Scientist: The target is an EscE/YscE/SsaE family type III secretion needle protein co-chaperone from Pandoraea: MTLRLTRLEDALAVSPDTVSRDVAAKLDRAGRTLDAVLRTPLTPPQHARARTQKQAVTAAQAILESLSRRYSTSYGKLP

The starting binder is a nanobody: QVQLVESGGGLVQAGGSLRLSCAASGFTVSSNYMAWYRQAPGKEREWVAAIASDDDLTRYADSVKGRFTISRDNAKNTVYLQMNSLKPEDTAVYYCNVFVDRRGGGYDEYWGQGTQVTVSA

Modelled complex:
């Protein structure tokens, strides 16, 4: 049994270049928003939550990059 | 290597004042969220104050608002806690704390060794 990670994998399988760019842009905006939040004088629980959210965005960006290579590459398409 | 060194603690009578210093090395205090915590004997460590990374915007625990002021001197790479109107319940070891960004994501947490503040009645 092969489990799909998310609906993202399904979208990347069909339209990898367009979906990759759209998701990457959303993740970049989220990351910049969280960077701005992390510069404010947060309480410890707020700071911990924002750090966790930023780490999740960073991890999602890494996953997207990896999945995008599987479904589309700059060197050519795989069968 | 990241280091935090607290100083300025001591014995003071109730109503008195002390200024604590947290000298930082291995990172820039202006670029990081920094905080003071304290731990009284037999109690859990509690947050006292925080200062924003790029601004001098500050936030305080309710128990110290109006009495304590966190600030920084970027030229000396040092964060301060000015403590006024001290009460016996402020008796604790005071620690400074920072989370430093790693390139590529994630954070490393650092604590100083602490400085003792004792407020006598």
């Amino acid at each position: 049994m092969t489990l799909r990670l998310t609906r993202l994998e399904d979208a990347l399988a069909v339209s990898p270049d367009t979906v990759s760019r759209d998701v990457a842009a959303k993740l970049d905006r989220a990351g910049r928003t969280l960077d701005a939040v992390l510069r404010t004088p947060l309480t410890p629980p707020q700071h911990a939550r924002a750090r966790t959210q930023k780490q999740a965005v960073t991890a999602a960006q890494a996953i997207l990059e990896s999945l995008s290579r599987r479904y589309s590459t700059s060197y050519g398409k795989l069968p | 290597q990241v280091q935090l060194v607290e100083s300025g603690g001591g014995l003071v009578q109730a109503g008195g004042s002390l200024r604590l210093s947290c000298a930082a090395s291995g990172f820039t205090v202006s670029s990081n969220y920094m905080a003071w915590y304290r731990q009284a004997p037999g109690k859990e460590r509690e947050w006292v104050a925080a200062i924003a990374s790029d601004d001098d915007l500050t936030r305080y625990a309710d128990s110290v608002k109006g009495r304590f002021t966190i600030s920084r001197d970027n030229a000396k790479n040092t964060v301060y806690l000015q403590m006024n109107s001290l009460k016996p319940e402020d008796t604790a070891v005071y620690y400074c704390n920072v989370f430093v960004d790693r390139r590529g994501g994630g954070y490393d947490e650092y604590w100083g060794q602490g400085t003792q503040v004792t407020v006598s009645a």

Where do they meet?

Colleague: At the target's Thr40–Thr43 loop and the flanking helices, from Leu38 to Thr58. All structures and outcomes here are computed, not measured. Every replacement is in the nanobody, numbered sequentially, and the best design so far is the parent.

Scientist: In CDR1, Tyr33 touches target Pro41, Leu42 and His47 and hydrogen-bonds to Leu42's backbone. Does Y33V weaken or strengthen binding?

Colleague: Weakens, by prediction. No reliable pose emerges, probably because valine lacks both the ring and the hydroxyl.

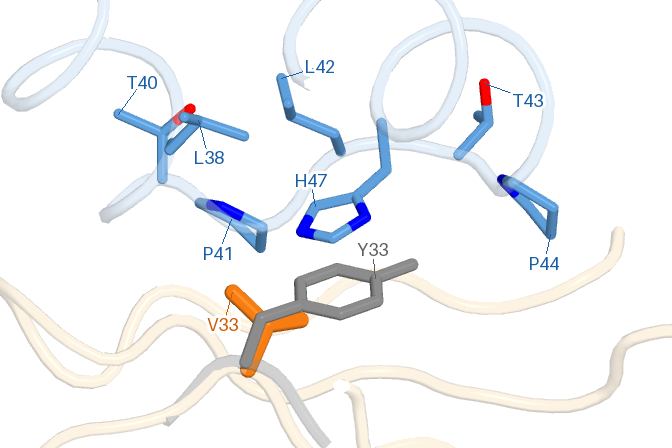
Y33V on the parent's pose near Pro41, Leu42 and His47, with the old side chain gray, the new orange and target residues blue. Throughout, dashed lines are the polar contacts of just the one model drawn; only those that persist from model to model count as bonds in the text.

Scientist: Ala52 in CDR2 rests against target Thr40 and Pro41, while Gly104 in CDR3 grazes target Thr58. Is A52P+G104D a stronger binder than the parent?

Colleague: No, predicted weaker, with no dependable pose. Either replacement could restrict its loop's backbone.

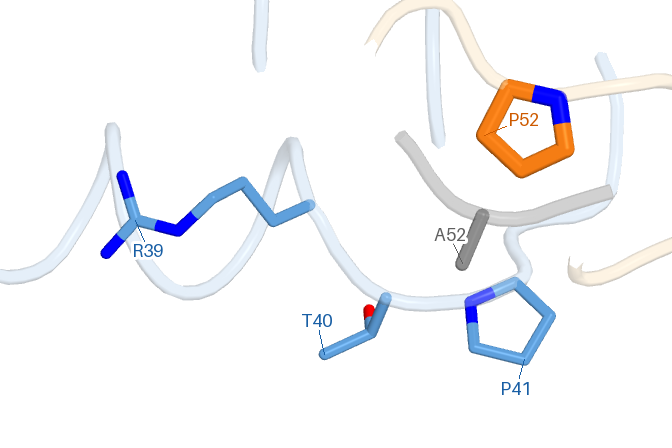
A52P beside target Arg39, Thr40 and Pro41.

Scientist: Arg59 in CDR2 touches target Pro41 and Thr43 and bonds to Pro41's backbone. Tyr107 in CDR3 lies against target Arg51 and Gln55. Is R59E+Y107N an improvement?

Colleague: No, a predicted regression, with placement uncertain. Glutamate cannot donate that hydrogen bond and asparagine covers less surface, so either could be responsible.

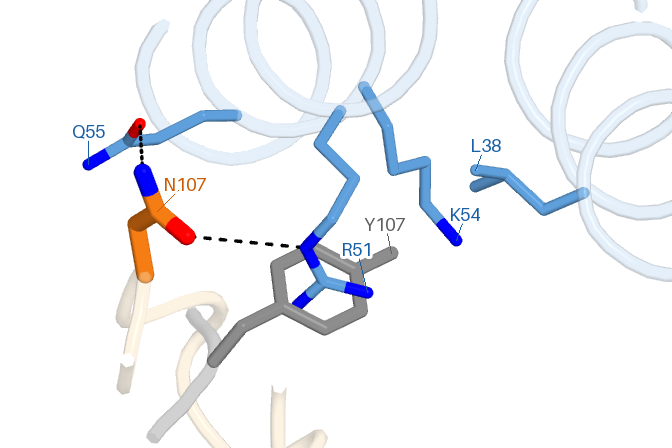
Y107N near target Arg51, Lys54 and Gln55.

Scientist: Is R59N alone, at that same contact with target Pro41 and Thr43, likely to make the binder stickier?

Colleague: Yes, likely stickier in the model, and it becomes the parent. Asn59 gives up Thr43 but keeps the contact and backbone bond with Pro41. A short, neutral donor apparently suffices.

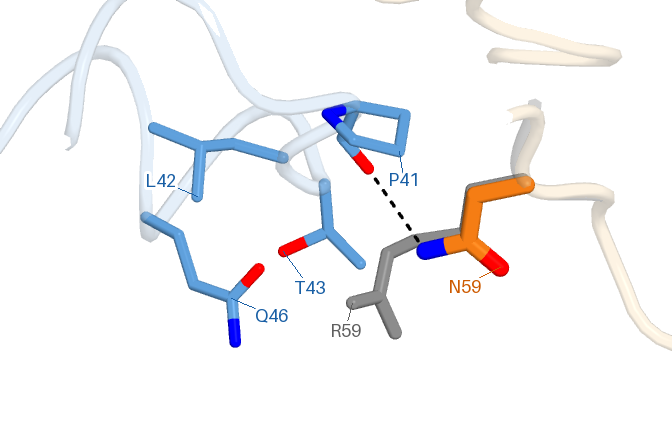
R59N beside target Pro41 and Thr43.

Scientist: Val100 and Asp101 in CDR3 have no lasting target contacts. What does V100I+D101E do to binding?

Colleague: It is predicted to strengthen it, and both carry forward. Ile100 stays uninvolved, while Glu101 forms a salt bridge with target Lys54, despite approaching the like-charged target Asp35. The extra reach plausibly helps, though neither replacement appears alone.

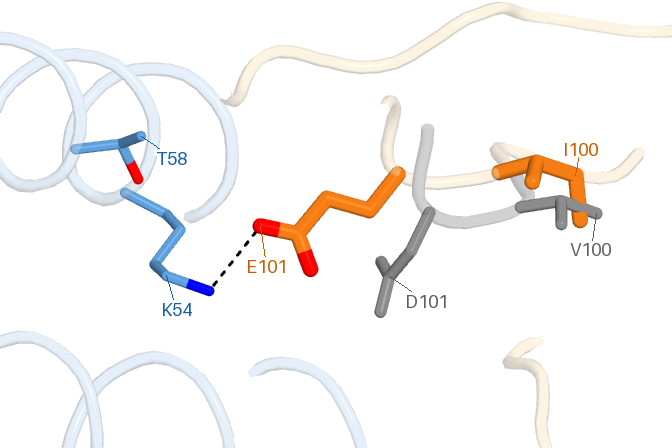
V100I+D101E with target Lys54 and Thr58.

Scientist: Tyr33 holds target Pro41, Leu42 and His47, and Asp54 in CDR2 pairs with target Arg39. Does Y33G+D54T bind more strongly?

Colleague: No, it is predicted weaker. The pose shifts, Gly33 has no stable contact, and Thr54 only brushes Arg39. Losing the ring, the salt bridge or both could explain it.

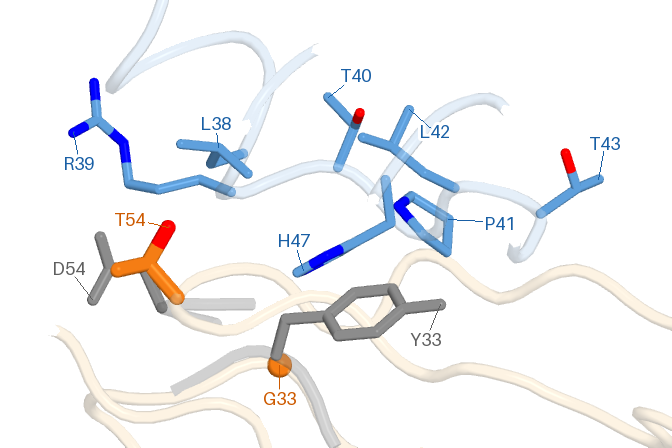
Y33G+D54T near target Arg39, Leu42 and His47.

Scientist: Y33A+E101D changes that same tyrosine and the partner of target Lys54. Is it an improvement?

Colleague: No, a large predicted regression, without a credible pose. Earlier parents dock with Asp101, so the missing tyrosine is the likelier reason, though shortening the acid may add to it.

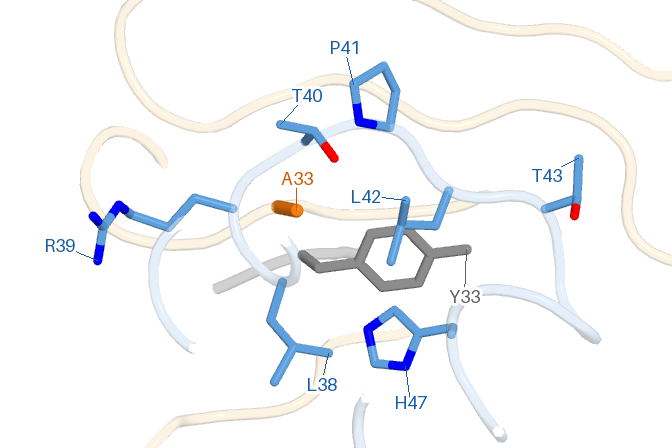
Y33A facing target Pro41, Leu42 and His47.

Scientist: Ala52 meets target Thr40 and Pro41, and the binder's Thr58 skims Pro41. Is A52P+T58I likely to be stickier?

Colleague: No, likely far less sticky, and the model cannot place it confidently. Both A52P variants lose ground, suggesting proline distorts CDR2, but each carries a second replacement.

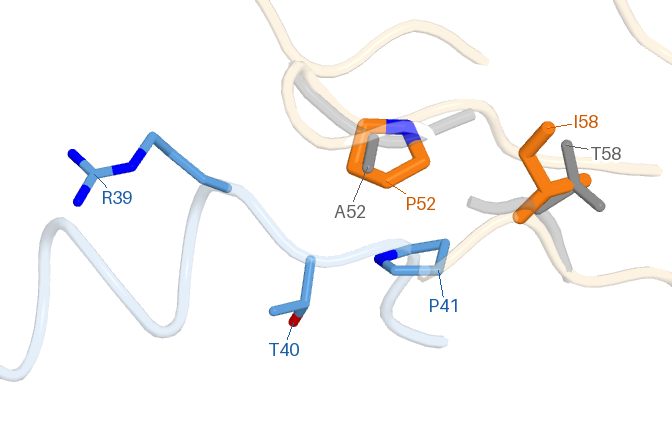
A52P+T58I on the parent's pose by target Thr40 and Pro41.

Scientist: Besides Thr58's light touch on target Pro41, Phe99 in CDR3 leans on target His47 and Arg51. Does T58V+F99S weaken or strengthen binding?

Colleague: Weakens it greatly, by prediction, leaving no trustworthy pose. Serine may be too small to reach the helix, although valine's share is unknown.

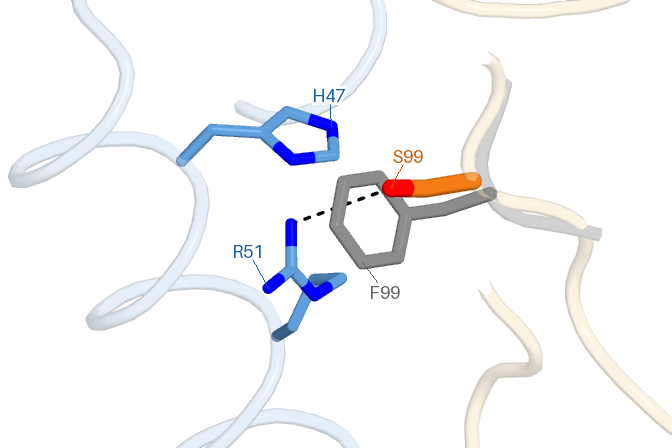
F99S opposite target His47 and Arg51.

Scientist: Y33I+G104D replaces the tyrosine bonded to target Leu42 and the glycine near target Thr58. Is it stronger than the parent?

Colleague: No, predicted far weaker, with no settled pose. Hydrophobic bulk seems a poor substitute for tyrosine, though Asp104 could also hurt.

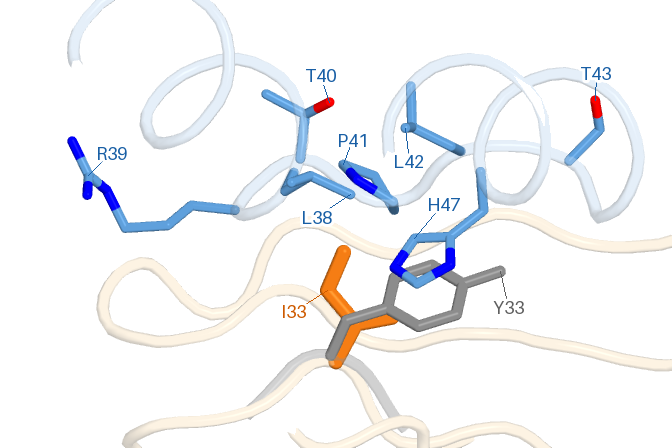
Y33I on the parent's pose near target Pro41, Leu42 and His47.

Scientist: Leu57 in CDR2 covers target Pro41, and Phe99 meets target His47 and Arg51. Does L57I+F99H improve binding?

Colleague: No, the prediction is a large regression with an unresolved pose. Isoleucine branches nearer the backbone and histidine is smaller and more polar, so either might spoil the fit.

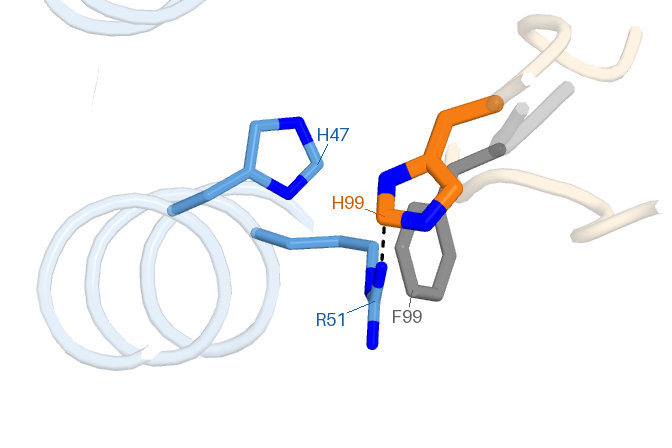
F99H beside target His47 and Arg51.

Scientist: F99R+R103S changes that same phenylalanine and a CDR3 arginine with no regular target contact. Is it likely stickier?

Colleague: Yes, predicted stickier, and it is the new parent. Arg99 lies along target Pro44 and His47, hydrogen-bonding to Pro44's backbone and to His47, while Ser103 stays free. Glu101 gains a salt bridge with target Arg51, and Tyr107 reaches target Ala48. Tyr33 and Ala50 lose target Pro41, and Ser53 loses a backbone bond to target Arg39. A long donor seems to suit position 99, though removing Arg103's charge may also help near this basic helix.

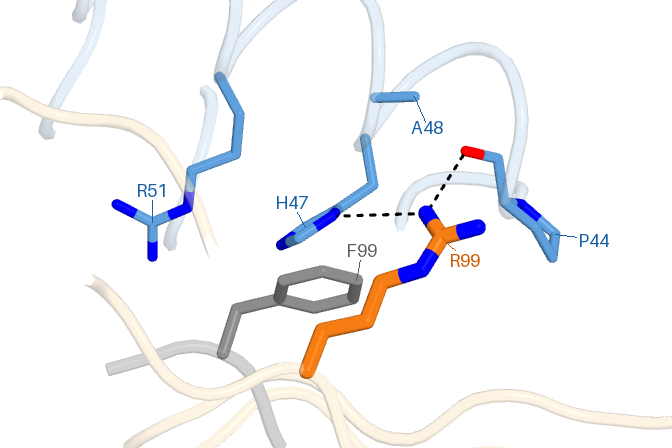
F99R among target Pro44, His47, Ala48 and Arg51.

Scientist: Neither Asp55 in CDR2 nor Glu109 in CDR3 consistently touches the target. Does D55S+E109D weaken or strengthen binding?

Colleague: Neither; predicted binding is steady, so the parent stays. Ser55 bonds to target Arg39's backbone and Ser53 to target Leu38's, while Asp109 makes no lasting contact. The contacts don't explain why those bonds bring no gain.

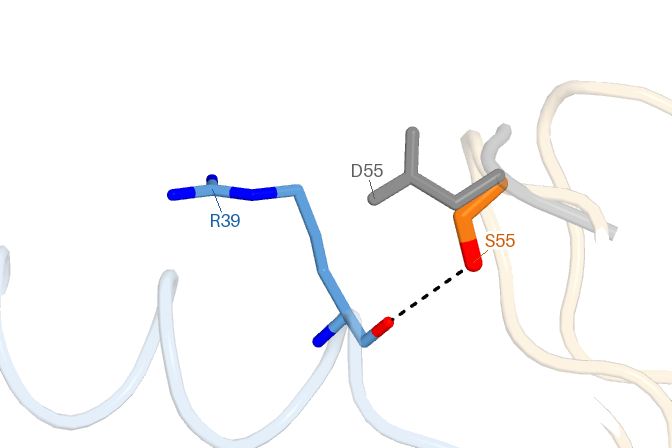
D55S near target Arg39.

Scientist: Arg102 in CDR3, like Asp55, has no persistent target contact. Is D55S+R102T a stronger binder?

Colleague: Yes, predicted stronger, and both carry forward. The same two backbone bonds appear, and Thr102 stays out of contact. Since D55S is shared with the previous variant, the difference lies with R102T or the absence of E109D. Less positive charge near the target's basic helix is one possible reason.

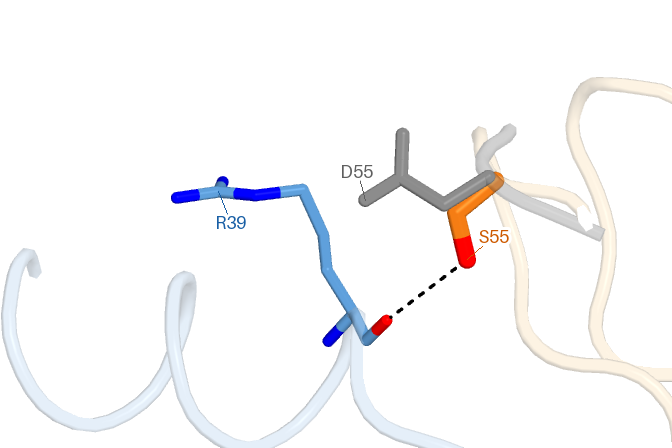
D55S beside target Arg39.

Scientist: Tyr33 now engages target Leu42 and His47, and Arg99 engages target Pro44 and His47. Is Y33R+R99P an improvement?

Colleague: No, a large predicted regression, with no convincing pose. Proline cannot supply Arg99's hydrogen bonds, and a flexible arginine probably cannot mimic the tyrosine ring.

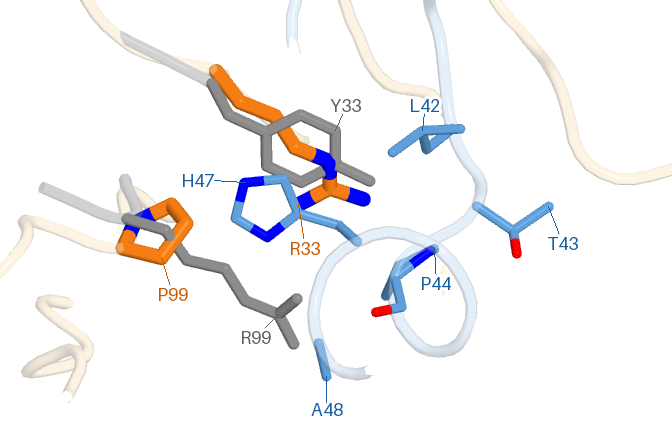
Y33R+R99P on the parent's pose near target Leu42, Pro44 and His47.

Scientist: Arg99 makes those two bonds, and Gly106 in CDR3 lightly touches target Arg51 and Gln55. Is R99E+G106P likely stickier?

Colleague: No, it is expected to be much less sticky. Glu99 keeps His47 and pairs with Arg51, but loses Pro44. Glu101 loses Arg51, Ser55 loses its bond to target Arg39, and Pro106 only grazes Gln55. The new salt bridge may merely displace the old one, and proline may strain the loop.

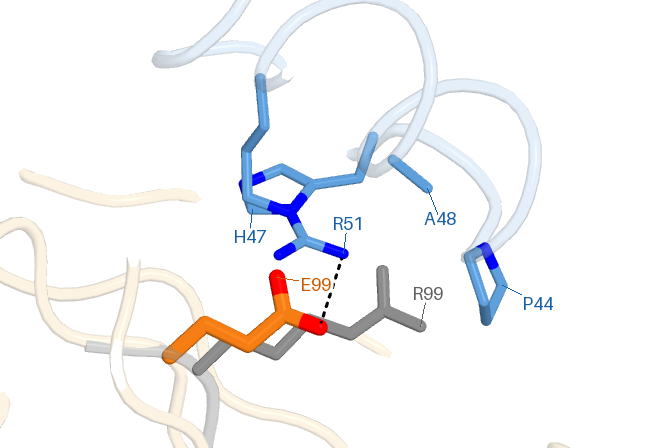
R99E near target Pro44, His47 and Arg51.

Scientist: Y33D+G106M replaces the tyrosine against target Leu42 and His47 and the glycine skimming target Arg51 and Gln55. Which way does binding move?

Colleague: It is predicted to weaken sharply, with no clear pose. Aspartate is short and normally cannot donate to a backbone carbonyl, while methionine may crowd the helix.

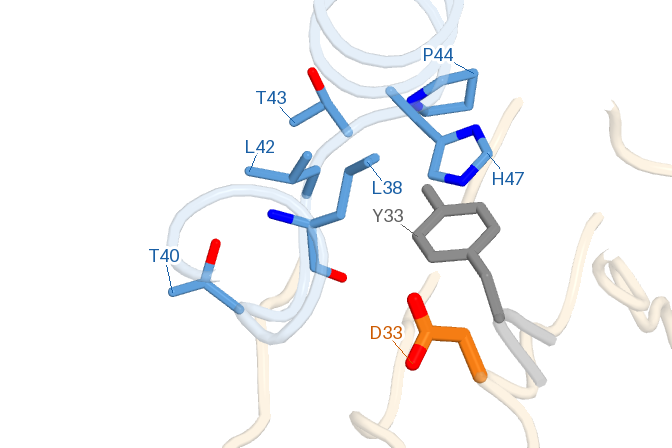
Y33D near target Leu42 and His47.

Scientist: Ala52 sits against target Thr40 and Pro41, and Gly105 in CDR3 brushes target Arg51, Lys54, Gln55 and Thr58. Is A52R+G105T stronger?

Colleague: No, predicted far weaker. Arg52 touches target Leu38, Arg39 and Thr40 and bonds to Leu38's backbone, while Thr105 just reaches Gln55. Tyr33 gains target Pro44 and a bond to Thr43's backbone, but Ser53 and Ser55 lose their backbone bonds. The bulky arginine may push CDR2 out of position, though threonine could contribute.

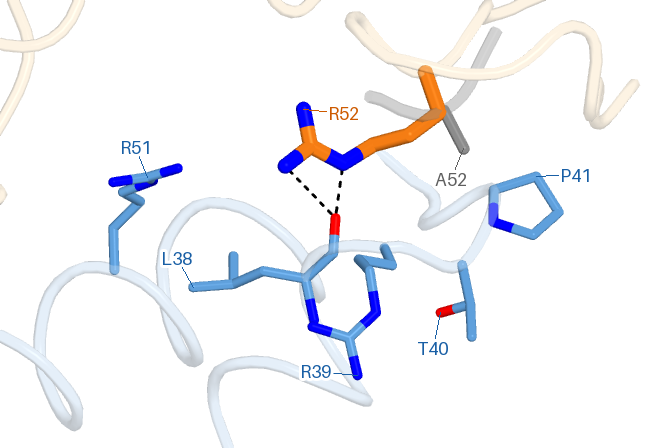
A52R among target Leu38, Arg39, Thr40 and Pro41.

Scientist: Which design comes out best overall?

Colleague: The one carrying D55S+R59N+F99R+V100I+D101E+R102T+R103S. Its predicted binding is far better than the start's, with moderate confidence in the interface. Its sequence is: QVQLVESGGGLVQAGGSLRLSCAASGFTVSSNYMAWYRQAPGKEREWVAAIASDSDLTNYADSVKGRFTISRDNAKNTVYLQMNSLKPEDTAVYYCNVRIETSGGGYDEYWGQGTQVTVSA

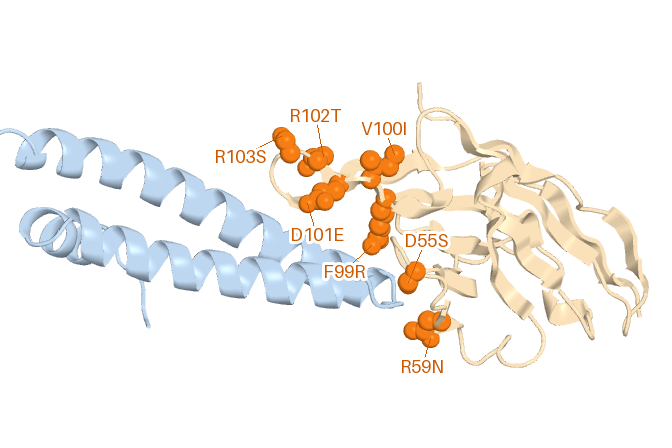
The final complex, with the target pale blue, the binder pale orange and side chains that differ from the start as orange spheres.

Scientist: So what does this target want from a binder?

Colleague: The predictions favor close packing and backbone hydrogen bonds around the target's loop. Tyr33 serves target Leu42 and His47, and every variant replacing it fares worse. A small Ala52, Leu57 and the neutral donor Asn59 surround target Pro41, while framework Tyr37 and Trp47 meet target Pro44. Ser53 and Ser55 bond to the target backbone at Leu38 and Arg39, with Asp54 against Arg39.

Along the following helix, they favor a long donor, Arg99, for target Pro44 and His47, a long acid, Glu101, for target Arg51 and Lys54, and the aromatic Tyr107 over target Ala48 and Arg51. They disfavor replacing Tyr33 and, less certainly because those replacements come in pairs, proline or bulk at 52, serine, histidine, proline or glutamate at 99, and replacing the CDR3 glycines at 104 to 106.